Minibinder variants against olivetolic acid cyclase

The target is olivetolic acid cyclase from Cannabis sativa.

Target sequence: MAVKHLIVLKFKDEITEAQKEEFFKTYVNLVNIIPAMKDVYWGKDVTQKNKEEGYTHIVEVTFESVETIQDYIIHPAHVGFGDVYRSFWEKLLIFDYTPRK

Starting binder sequence: HTLADALEDEKVNGGEATKQQAIRETKRVIRRARRILRAVQNRPDANSKRGRAEKQLLRFLIRFAKRTLKKLQQ

Folding the sequences together gives this model.
């Protein structure tokens, strides 16, 4: 059953809007490289109910199973992306879940 | 020099040590990205759509990290 990989993030204060766009464009491009990634969506928090926590953005990736998430985690392109871009974020929250009705 | 003297030198030079740590880390990032790129170049699928996309990403990441390194060394 499909698994949703959610990444809720807060960028460091010095990161510009142009840099954030580059971050997401580069991340989304991993779909073209990492077979395990089926879909990617991202967006900015529109209701801002979590202002005190500072999280501003979310990414959603679809995987076919929990096992294929591991393929993505160890994939060299994901590792390289992480190495370069880890300095952009202050903190992340990650949830992996199987959608239920 | 004692261990206490070495630790005190680190504290006094903390800003420079932090900058030097960032330089070393950025160099490690570049080395790993180059190793990954070479591995992709040597795969049978290096010229497939996916292989070309992966090489293009790694080249971009290396350029990015080199710009970071240059800033740190200024």
């Amino acid at each position: 059953m499909a698994v949703k990989h959610l990444i809720v993030l807060k960028f460091k204060d010095e990161i510009t809007e142009a840099q954030k766009e580059e971050f997401f464009k580069t991340y989304v491009n991993l779909v073209n490289i990492i077979p395990a990634m089926k879909d990617v969506y991202w967006g900015k928090d529109v209701t801002q109910k979590n202002k005190e926590e500072g999280y501003t953005h979310i990414v959603e990736v679809t995987f076919e199973s929990v096992e294929t998430i591991q393929d993505y985690i160890i994939h060299p392109a994901h590792v390289g992306f992480g190495d370069v871009y880890r300095s952009f974020w202050e903190k992340l929250l990650i949830f992996d879940y199987t959608p239920r009705k | 020099h004692t261990l206490a003297d070495a630790l005190e030198d680190e504290k006094v030079n903390g800003g420079e040590a932090t900058k030097q740590q960032a330089i070393r880390e950025t160099k490690r990032v570049i080395r790993r990205a180059r190793r990954i790129l070479r591995a992709v170049q040597n795969r049978p699928d290096a010229n497939s759509k996916r292989g070309r996309a992966e090489k293009q990403l790694l080249r971009f990441l290396i350029r990015f990290a080199k710009r970071t390194l240059k800033k740190l060394q200024q």

All structures and binding effects here are computed estimates that only experiments could confirm.

How does the starting binder, the first parent sequence, respond to p.Val29Tyr/p.Glu54Phe/p.Leu61His in helices 2 and 3?

Result: The variant is far inferior by the score. In the parent, Val29 touches target Asp83, Glu54 touches target Ile33, and Leu61 lies against target Gly80, Phe81 and Val84. The variant cannot be placed reliably. Polar histidine may suit that nonpolar patch poorly, but any of the mutations could be responsible.

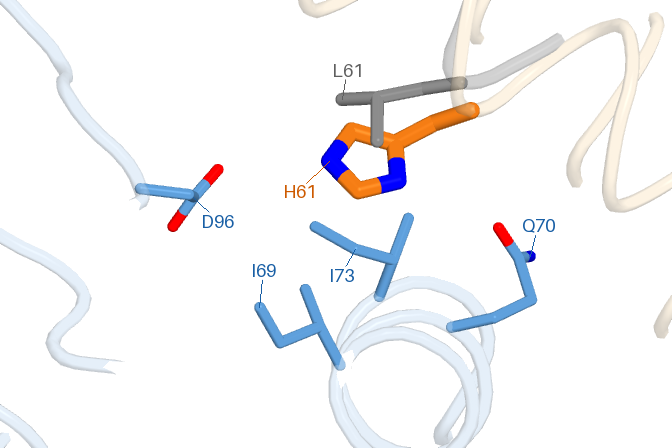
p.Leu61His, with the old binder overlaid on the new pose, shows the old side chain in gray, the new in orange, and target Ile69, Gln70, Ile73 and Asp96 in blue. Dashes in these pictures mark polar contacts in a single prediction; the discussion ignores those that don't recur across predictions.

What follows from p.Phe60His/p.Phe64Leu in helix 3?

Result: The score is about level, and the parent stays. His60 keeps phenylalanine's packing against target Glu22 and adds hydrogen bonds to Glu22 and Tyr85. The smaller Leu64 retains target Val84 and Tyr85 but loses Glu22 and Phe88, so gains and losses may cancel.

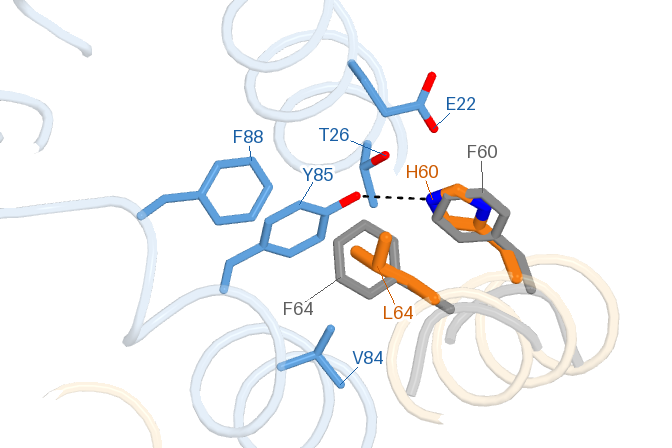
p.Phe60His/p.Phe64Leu beside target Glu22, Val84, Tyr85 and Phe88.

How does p.Ala53Met in helix 3 compare?

Result: It is inferior by the score. Alanine touches target Ile33, and methionine also reaches Asn32, but binder Arg50 loses its own contact with Ile33. The long side chain may displace a useful neighbor.

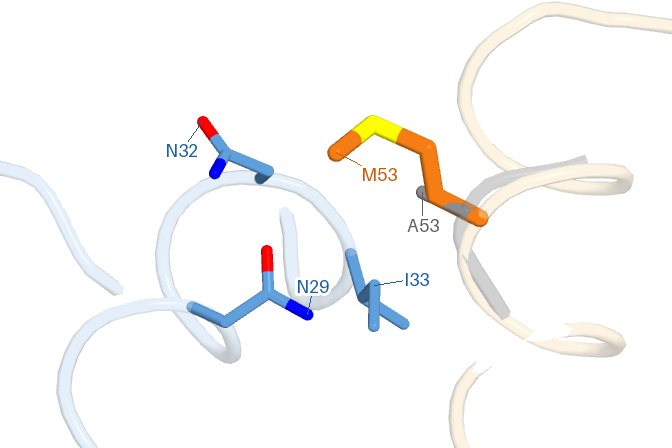
p.Ala53Met beside target Asn29, Asn32 and Ile33.

What does p.Asp5Glu/p.Gln21Gly/p.Phe60His, with a mutation in each helix, do?

Result: It scores much like the parent sequence and is not kept. Binder positions 5 and 21 have no lasting target contact before or after. His60 exchanges packing against target Glu22 for hydrogen bonds to Glu22 and Tyr85, apparently an even trade.

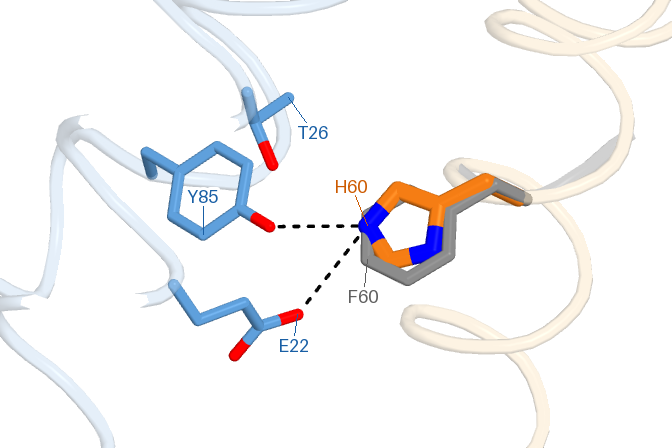
p.Phe60His with target Glu22, Thr26 and Tyr85.

What happens with p.Ala53Leu in helix 3?

Result: The score hardly moves, so alanine remains. Like methionine, leucine adds target Asn32 to the Ile33 contact, but here binder Arg50 keeps its packing. Extra bulk seems tolerable in this shape, though it brings no benefit.

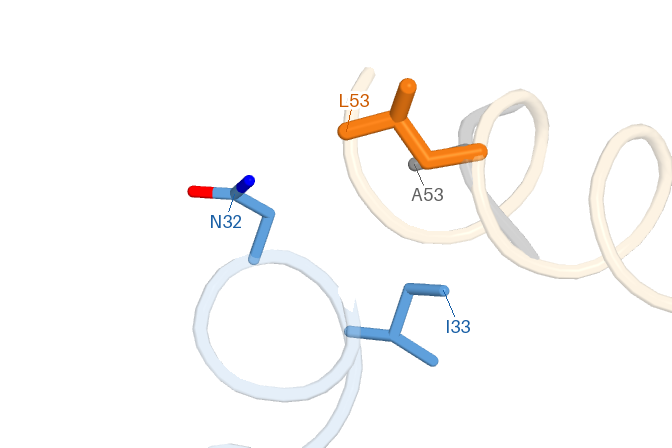
p.Ala53Leu beside target Asn32 and Ile33.

Where does p.Leu61Tyr in helix 3 rank?

Result: It roughly ties with the parent, which stays. Tyrosine preserves leucine's contacts with target Gly80, Phe81 and Val84, adds Ala77, and hydrogen bonds to the backbone of Ala77 and Phe81. However, the binder shifts and its Arg50 leaves target Pro35, possibly offsetting those additions.

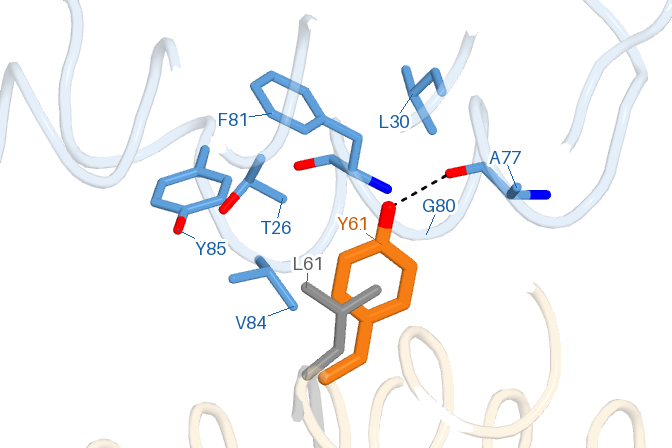
p.Leu61Tyr among target Ala77, Gly80, Phe81 and Val84.

What is the effect of p.Leu57Thr/p.Leu61Thr, a turn apart in helix 3?

Result: By the score, this variant is far inferior. The parent's leucines cover target Ile33, Gly80, Phe81 and Val84, whereas the threonines yield no dependable model of the complex. Threonine is shorter, more polar and less favorable in helices, so the pair probably undermines the central hydrophobic packing.

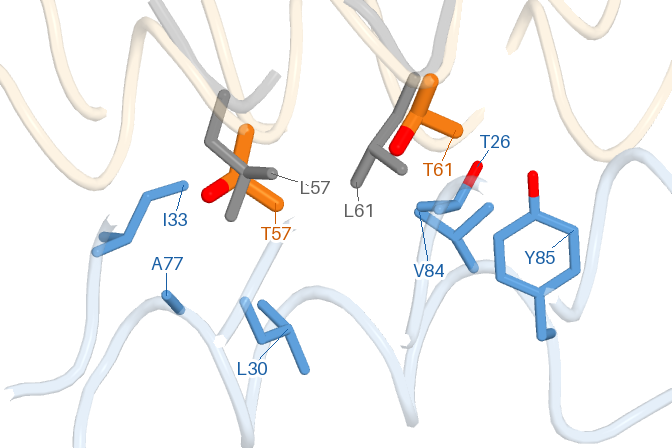
p.Leu57Thr/p.Leu61Thr near target Ile33, Ala77 and Val84, with the old binder overlaid on the new pose.

How does p.Val29Ile/p.Thr68Met in helices 2 and 3 fare?

Result: It is comparable by the score and is set aside. Ile29 meets target Asp83 just as valine does. Met68 only grazes target Val84 and Ser87, where threonine has no stable contact, so neither larger side chain appears to bury much more surface.

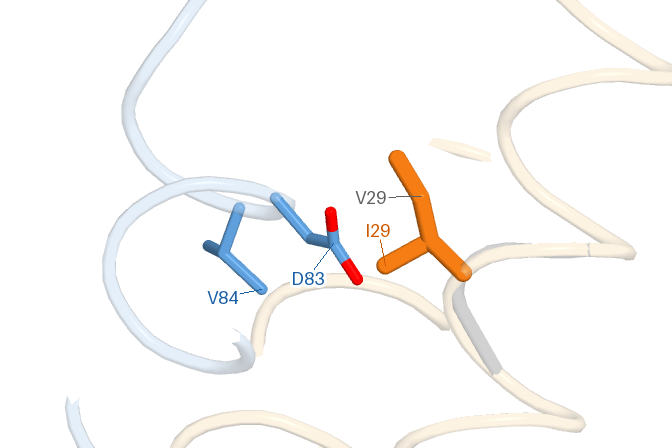
p.Val29Ile next to target Asp83 and Val84.

What comes of p.Phe64Lys in helix 3?

Result: Slightly superior by the score, this variant becomes the parent sequence. Lysine maintains phenylalanine's packing against target Glu22, Val84, Tyr85 and Phe88 and adds a salt bridge to Glu22. Its hydrocarbon stem plausibly stands in for the ring while its charged tip complements the acid.

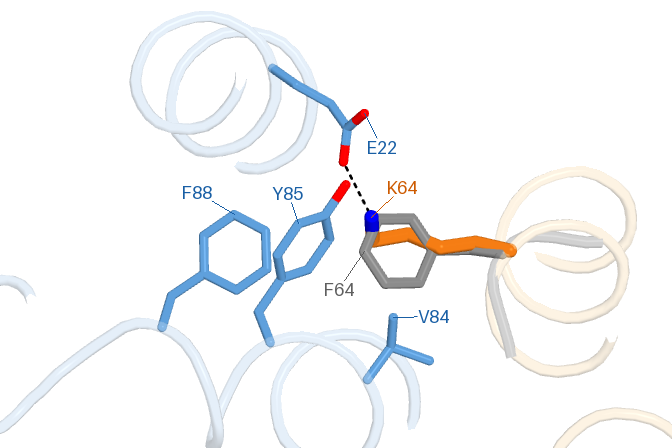
p.Phe64Lys among target Glu22, Val84, Tyr85 and Phe88.

How does this parent respond to p.Glu54Gln/p.Phe60Leu in helix 3?

Result: The variant is far inferior by the score. The parent's Glu54 and Phe60 rest against target Ile33 and Glu22, respectively, but no trustworthy pose emerges after mutation. Losing the ring at 60 may matter, although its effect cannot be separated from that of Gln54.

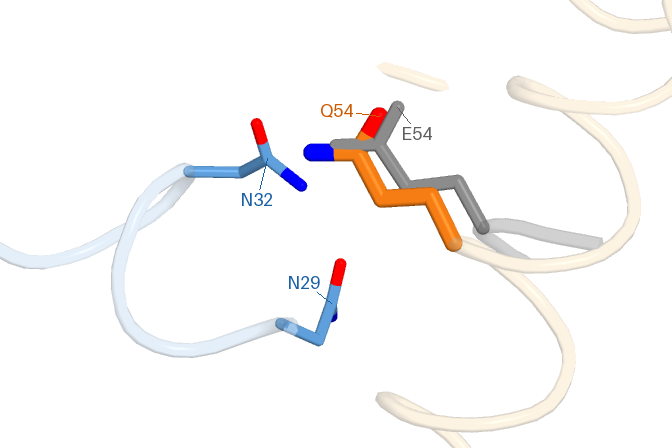
p.Glu54Gln near target Asn29 and Asn32, with the old binder overlaid on the new pose.

What does p.Glu10Tyr/p.Leu58Tyr in helices 1 and 3 do?

Result: The pair is superior by the score, and both mutations enter the parent sequence. Unlike leucine, Tyr58 steadily engages the target, lying against Pro76 and Ala77 and hydrogen bonding to the Ala77 backbone. Binder Leu57 also gains target Ala77. Aromatic rings often pack well on proline, which may help here. Position 10 has no lasting contact either way, yet it could share the credit.

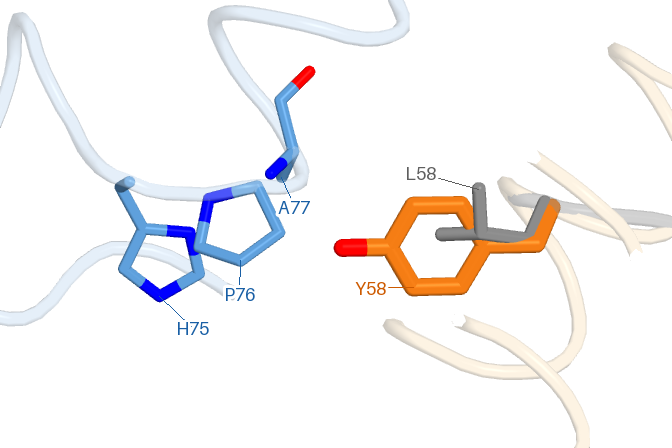
p.Leu58Tyr beside target His75, Pro76 and Ala77.

Where does p.Leu57Asn in helix 3 stand?

Result: The score marks it as inferior. Leucine spans target Ile33 and Ala77, while asparagine reaches only Ile33. A polar amide is probably a poor match for these nonpolar partners, in keeping with the threonine pair.

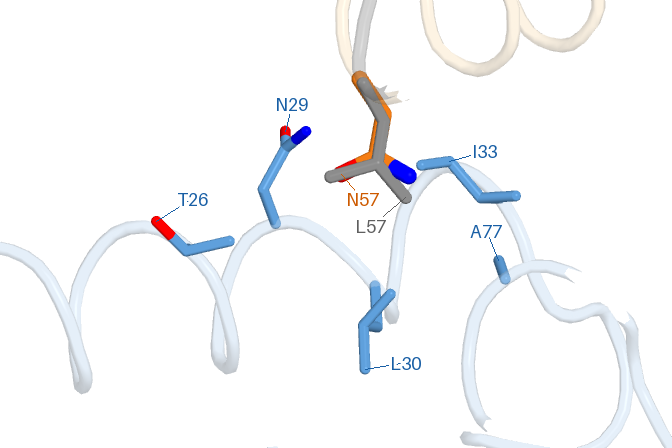
p.Leu57Asn with target Leu30, Ile33 and Ala77.

What follows from p.Lys64Leu in helix 3?

Result: The score is essentially unchanged, and lysine stays. Leucine still touches target Glu22, Val84 and Tyr85 but gives up Phe88 and the salt bridge, while binder Ala53 gains target Ile33. The bridge therefore seems a small contribution at most.

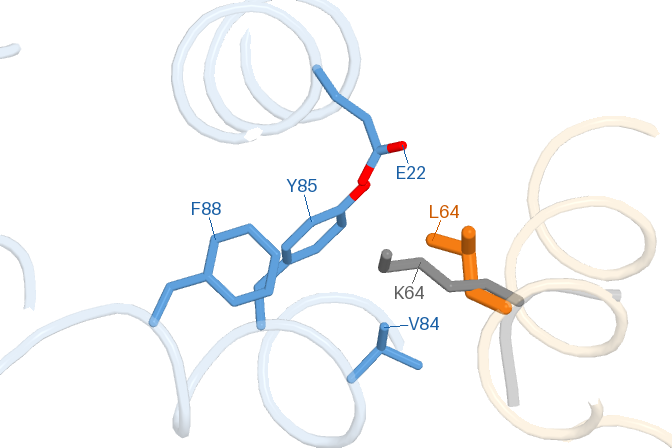
p.Lys64Leu among target Glu22, Val84, Tyr85 and Phe88.

How does p.Tyr58Met/p.Phe60Trp in helix 3 compare?

Result: It is about equal by the score and is not adopted. Met58 retains target Ala77 but loses Pro76 and the backbone hydrogen bond. Trp60 keeps target Glu22 and adds a hydrogen bond to Tyr85, while binder Lys64 loses target Val84, Tyr85 and Phe88. The larger ring may compensate for some losses while crowding its neighbor.

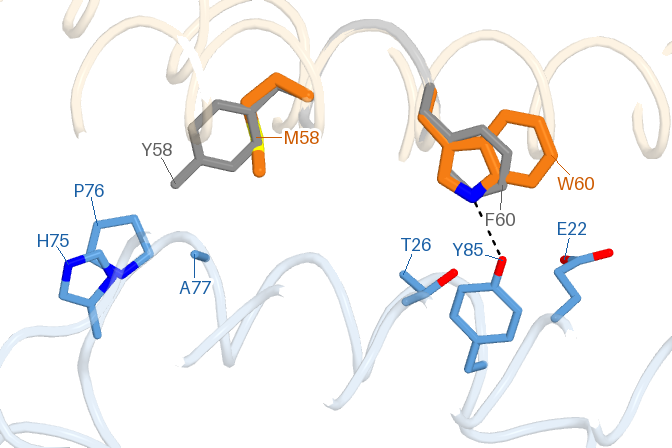
p.Tyr58Met/p.Phe60Trp with target Glu22, Pro76, Ala77 and Tyr85.

What happens with p.Arg34Glu/p.Gly51Asn/p.Glu54Ala in helices 2 and 3?

Result: The variant scores on a par with the parent, which is retained. Binder positions 34 and 51 form no persistent target contact in either version. Ala54 still touches target Ile33, suggesting that this contact needs neither glutamate's length nor its charge.

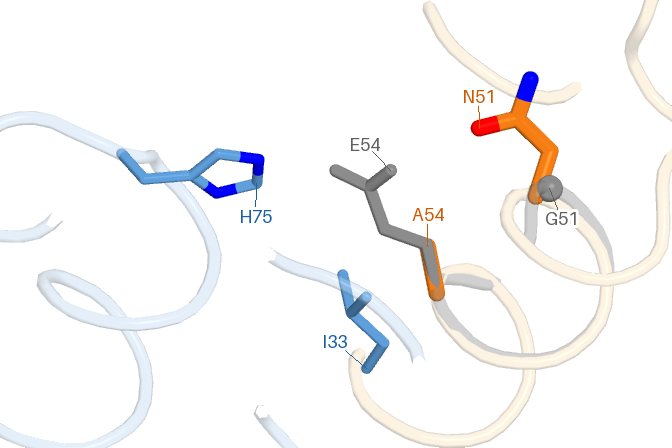
p.Gly51Asn/p.Glu54Ala near target Ile33 and His75.

What is the effect of p.Phe60His/p.Lys64Leu/p.Ala65Leu in helix 3?

Result: The score shows little difference, so the parent stands. His60 adds hydrogen bonds to target Thr26 and Tyr85, and Leu65 newly reaches target Val84. Leu64 forfeits the salt bridge and target Phe88, and binder Ile36 and Tyr58 stop packing against target Pro76. Contacts appear to be redistributed without net gain.

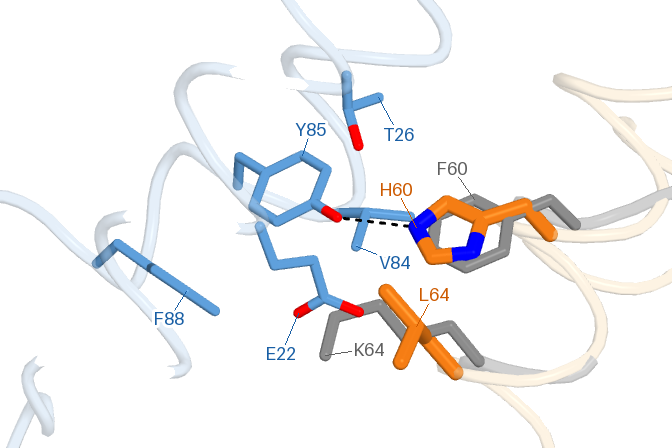
p.Phe60His/p.Lys64Leu beside target Glu22, Thr26, Val84, Tyr85 and Phe88.

How does p.Tyr10Ala in helix 1 fare?

Result: It is inferior by the score. Neither residue touches the target consistently, so direct contacts do not explain the drop. Binder Lys11 now approaches the similarly charged target Lys12, which hints at an indirect effect. The outcome also cautions against crediting Tyr58 alone for the earlier gain.

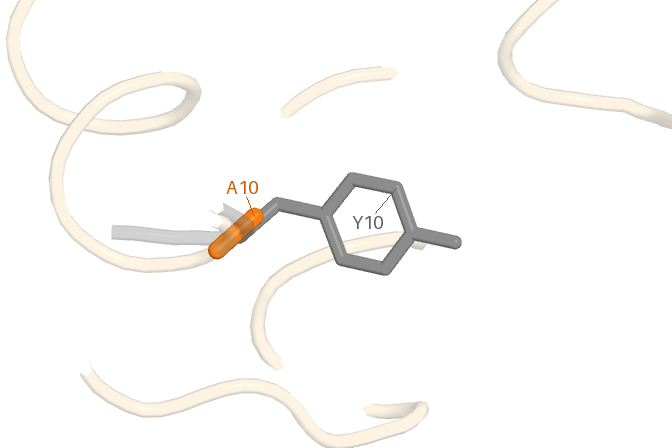
p.Tyr10Ala, with no target residue close enough to be drawn.

What comes of p.Ala4Glu/p.Arg50Ala in helices 1 and 3?

Result: This pair proves far inferior by the score. Glu4 loses alanine's contacts with target Arg86 and Ser87. Arg50 lies along target Ile33 and Pro35, whereas Ala50 merely brushes Asn32 and Ile33. Salt bridges from binder Glu8 and Lys11 to target Lys12 and Glu14 also vanish. Both regions seem to loosen, and neither mutation can be blamed alone.

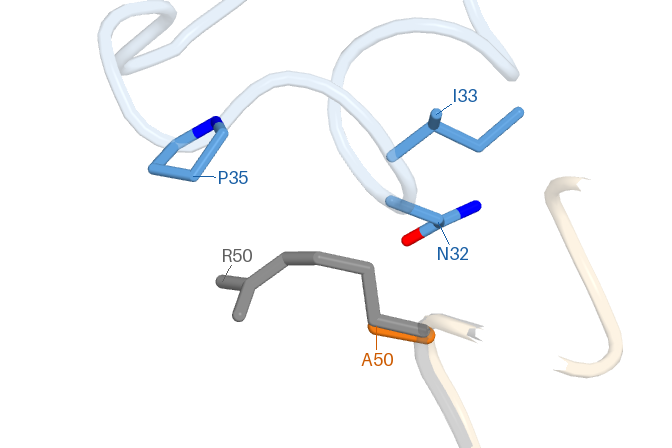
p.Arg50Ala beside target Asn32, Ile33 and Pro35.

Where does p.His1Ser/p.Ala33Leu/p.Ile36Phe, at the amino terminus and in helix 2, rank?

Result: It is superior by the score and becomes the parent sequence. Ser1 touches target Arg86 and binder Leu33 reaches target Gly80, both from previously unengaged positions. Phe36 keeps isoleucine's contact with target Pro76 and adds Val79. Larger nonpolar side chains plausibly cover this target helix more fully, especially where glycine leaves room, though no mutation is tested separately.

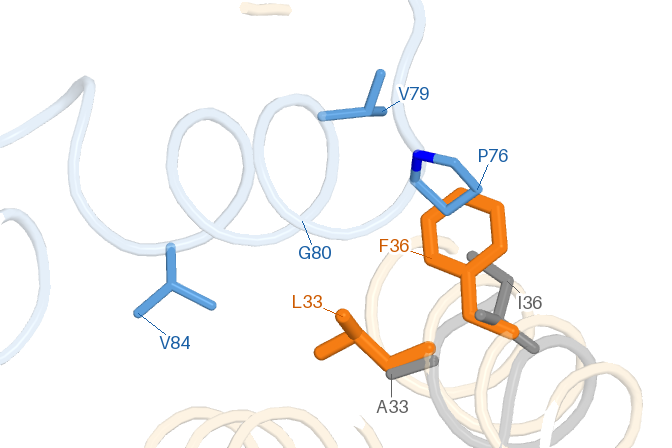
p.Ala33Leu/p.Ile36Phe against target Pro76, Val79, Gly80 and Val84.

The best design overall carries p.His1Ser/p.Glu10Tyr/p.Ala33Leu/p.Ile36Phe/p.Leu58Tyr/p.Phe64Lys. It is far superior to the start by the score, and its interface is predicted with confidence.

Final binder sequence: STLADALEDYKVNGGEATKQQAIRETKRVIRRLRRFLRAVQNRPDANSKRGRAEKQLYRFLIRKAKRTLKKLQQ

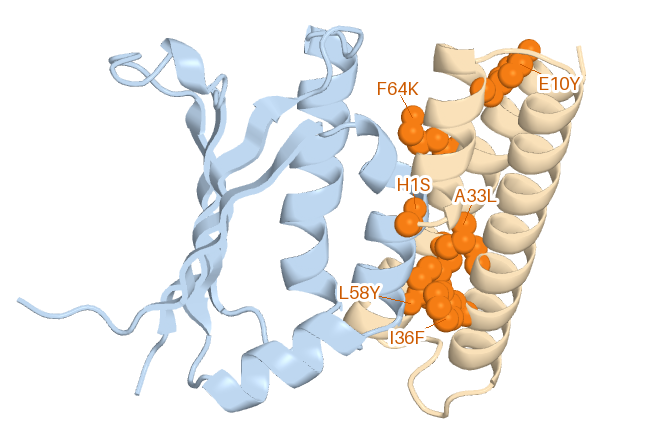
The whole final complex, with the target in pale blue, the binder in pale orange, and side chains that differ from the start as orange spheres.

The predictions favor a hydrophobic center on binder helix 3, with Leu57 against target Ile33 and Ala77, and Leu61 against target Gly80, Val84 and Tyr85. Tyrosine is tolerated at 61. Beside this center, they favor large side chains over target Pro76 to Gly80, supplied by binder Leu33, Phe36 and Tyr58, although each arrives with other mutations. Near target Glu22, binder position 60 accepts several aromatic rings, while 64 takes a side chain with substantial hydrocarbon surface, lysine having at most a slight edge.

Around the rim, the favored binder keeps Arg50 against target Ile33 and Pro35, a small Ala4 against target Arg86 and Ser87, and salt bridges from Glu8, Lys11 and Arg32 to target Lys12, Glu14 and Asp83, respectively. Binder Tyr10 is preferred to alanine despite having no steady contact. The predictions argue against short polar residues at 57 and methionine at 53 and, from combined mutations only, against histidine or threonine at 61, Gln54 with Leu60, and Glu4 with Ala50. Extra hydrogen bonds alone are no assurance of stronger predicted binding, particularly when existing packing is lost.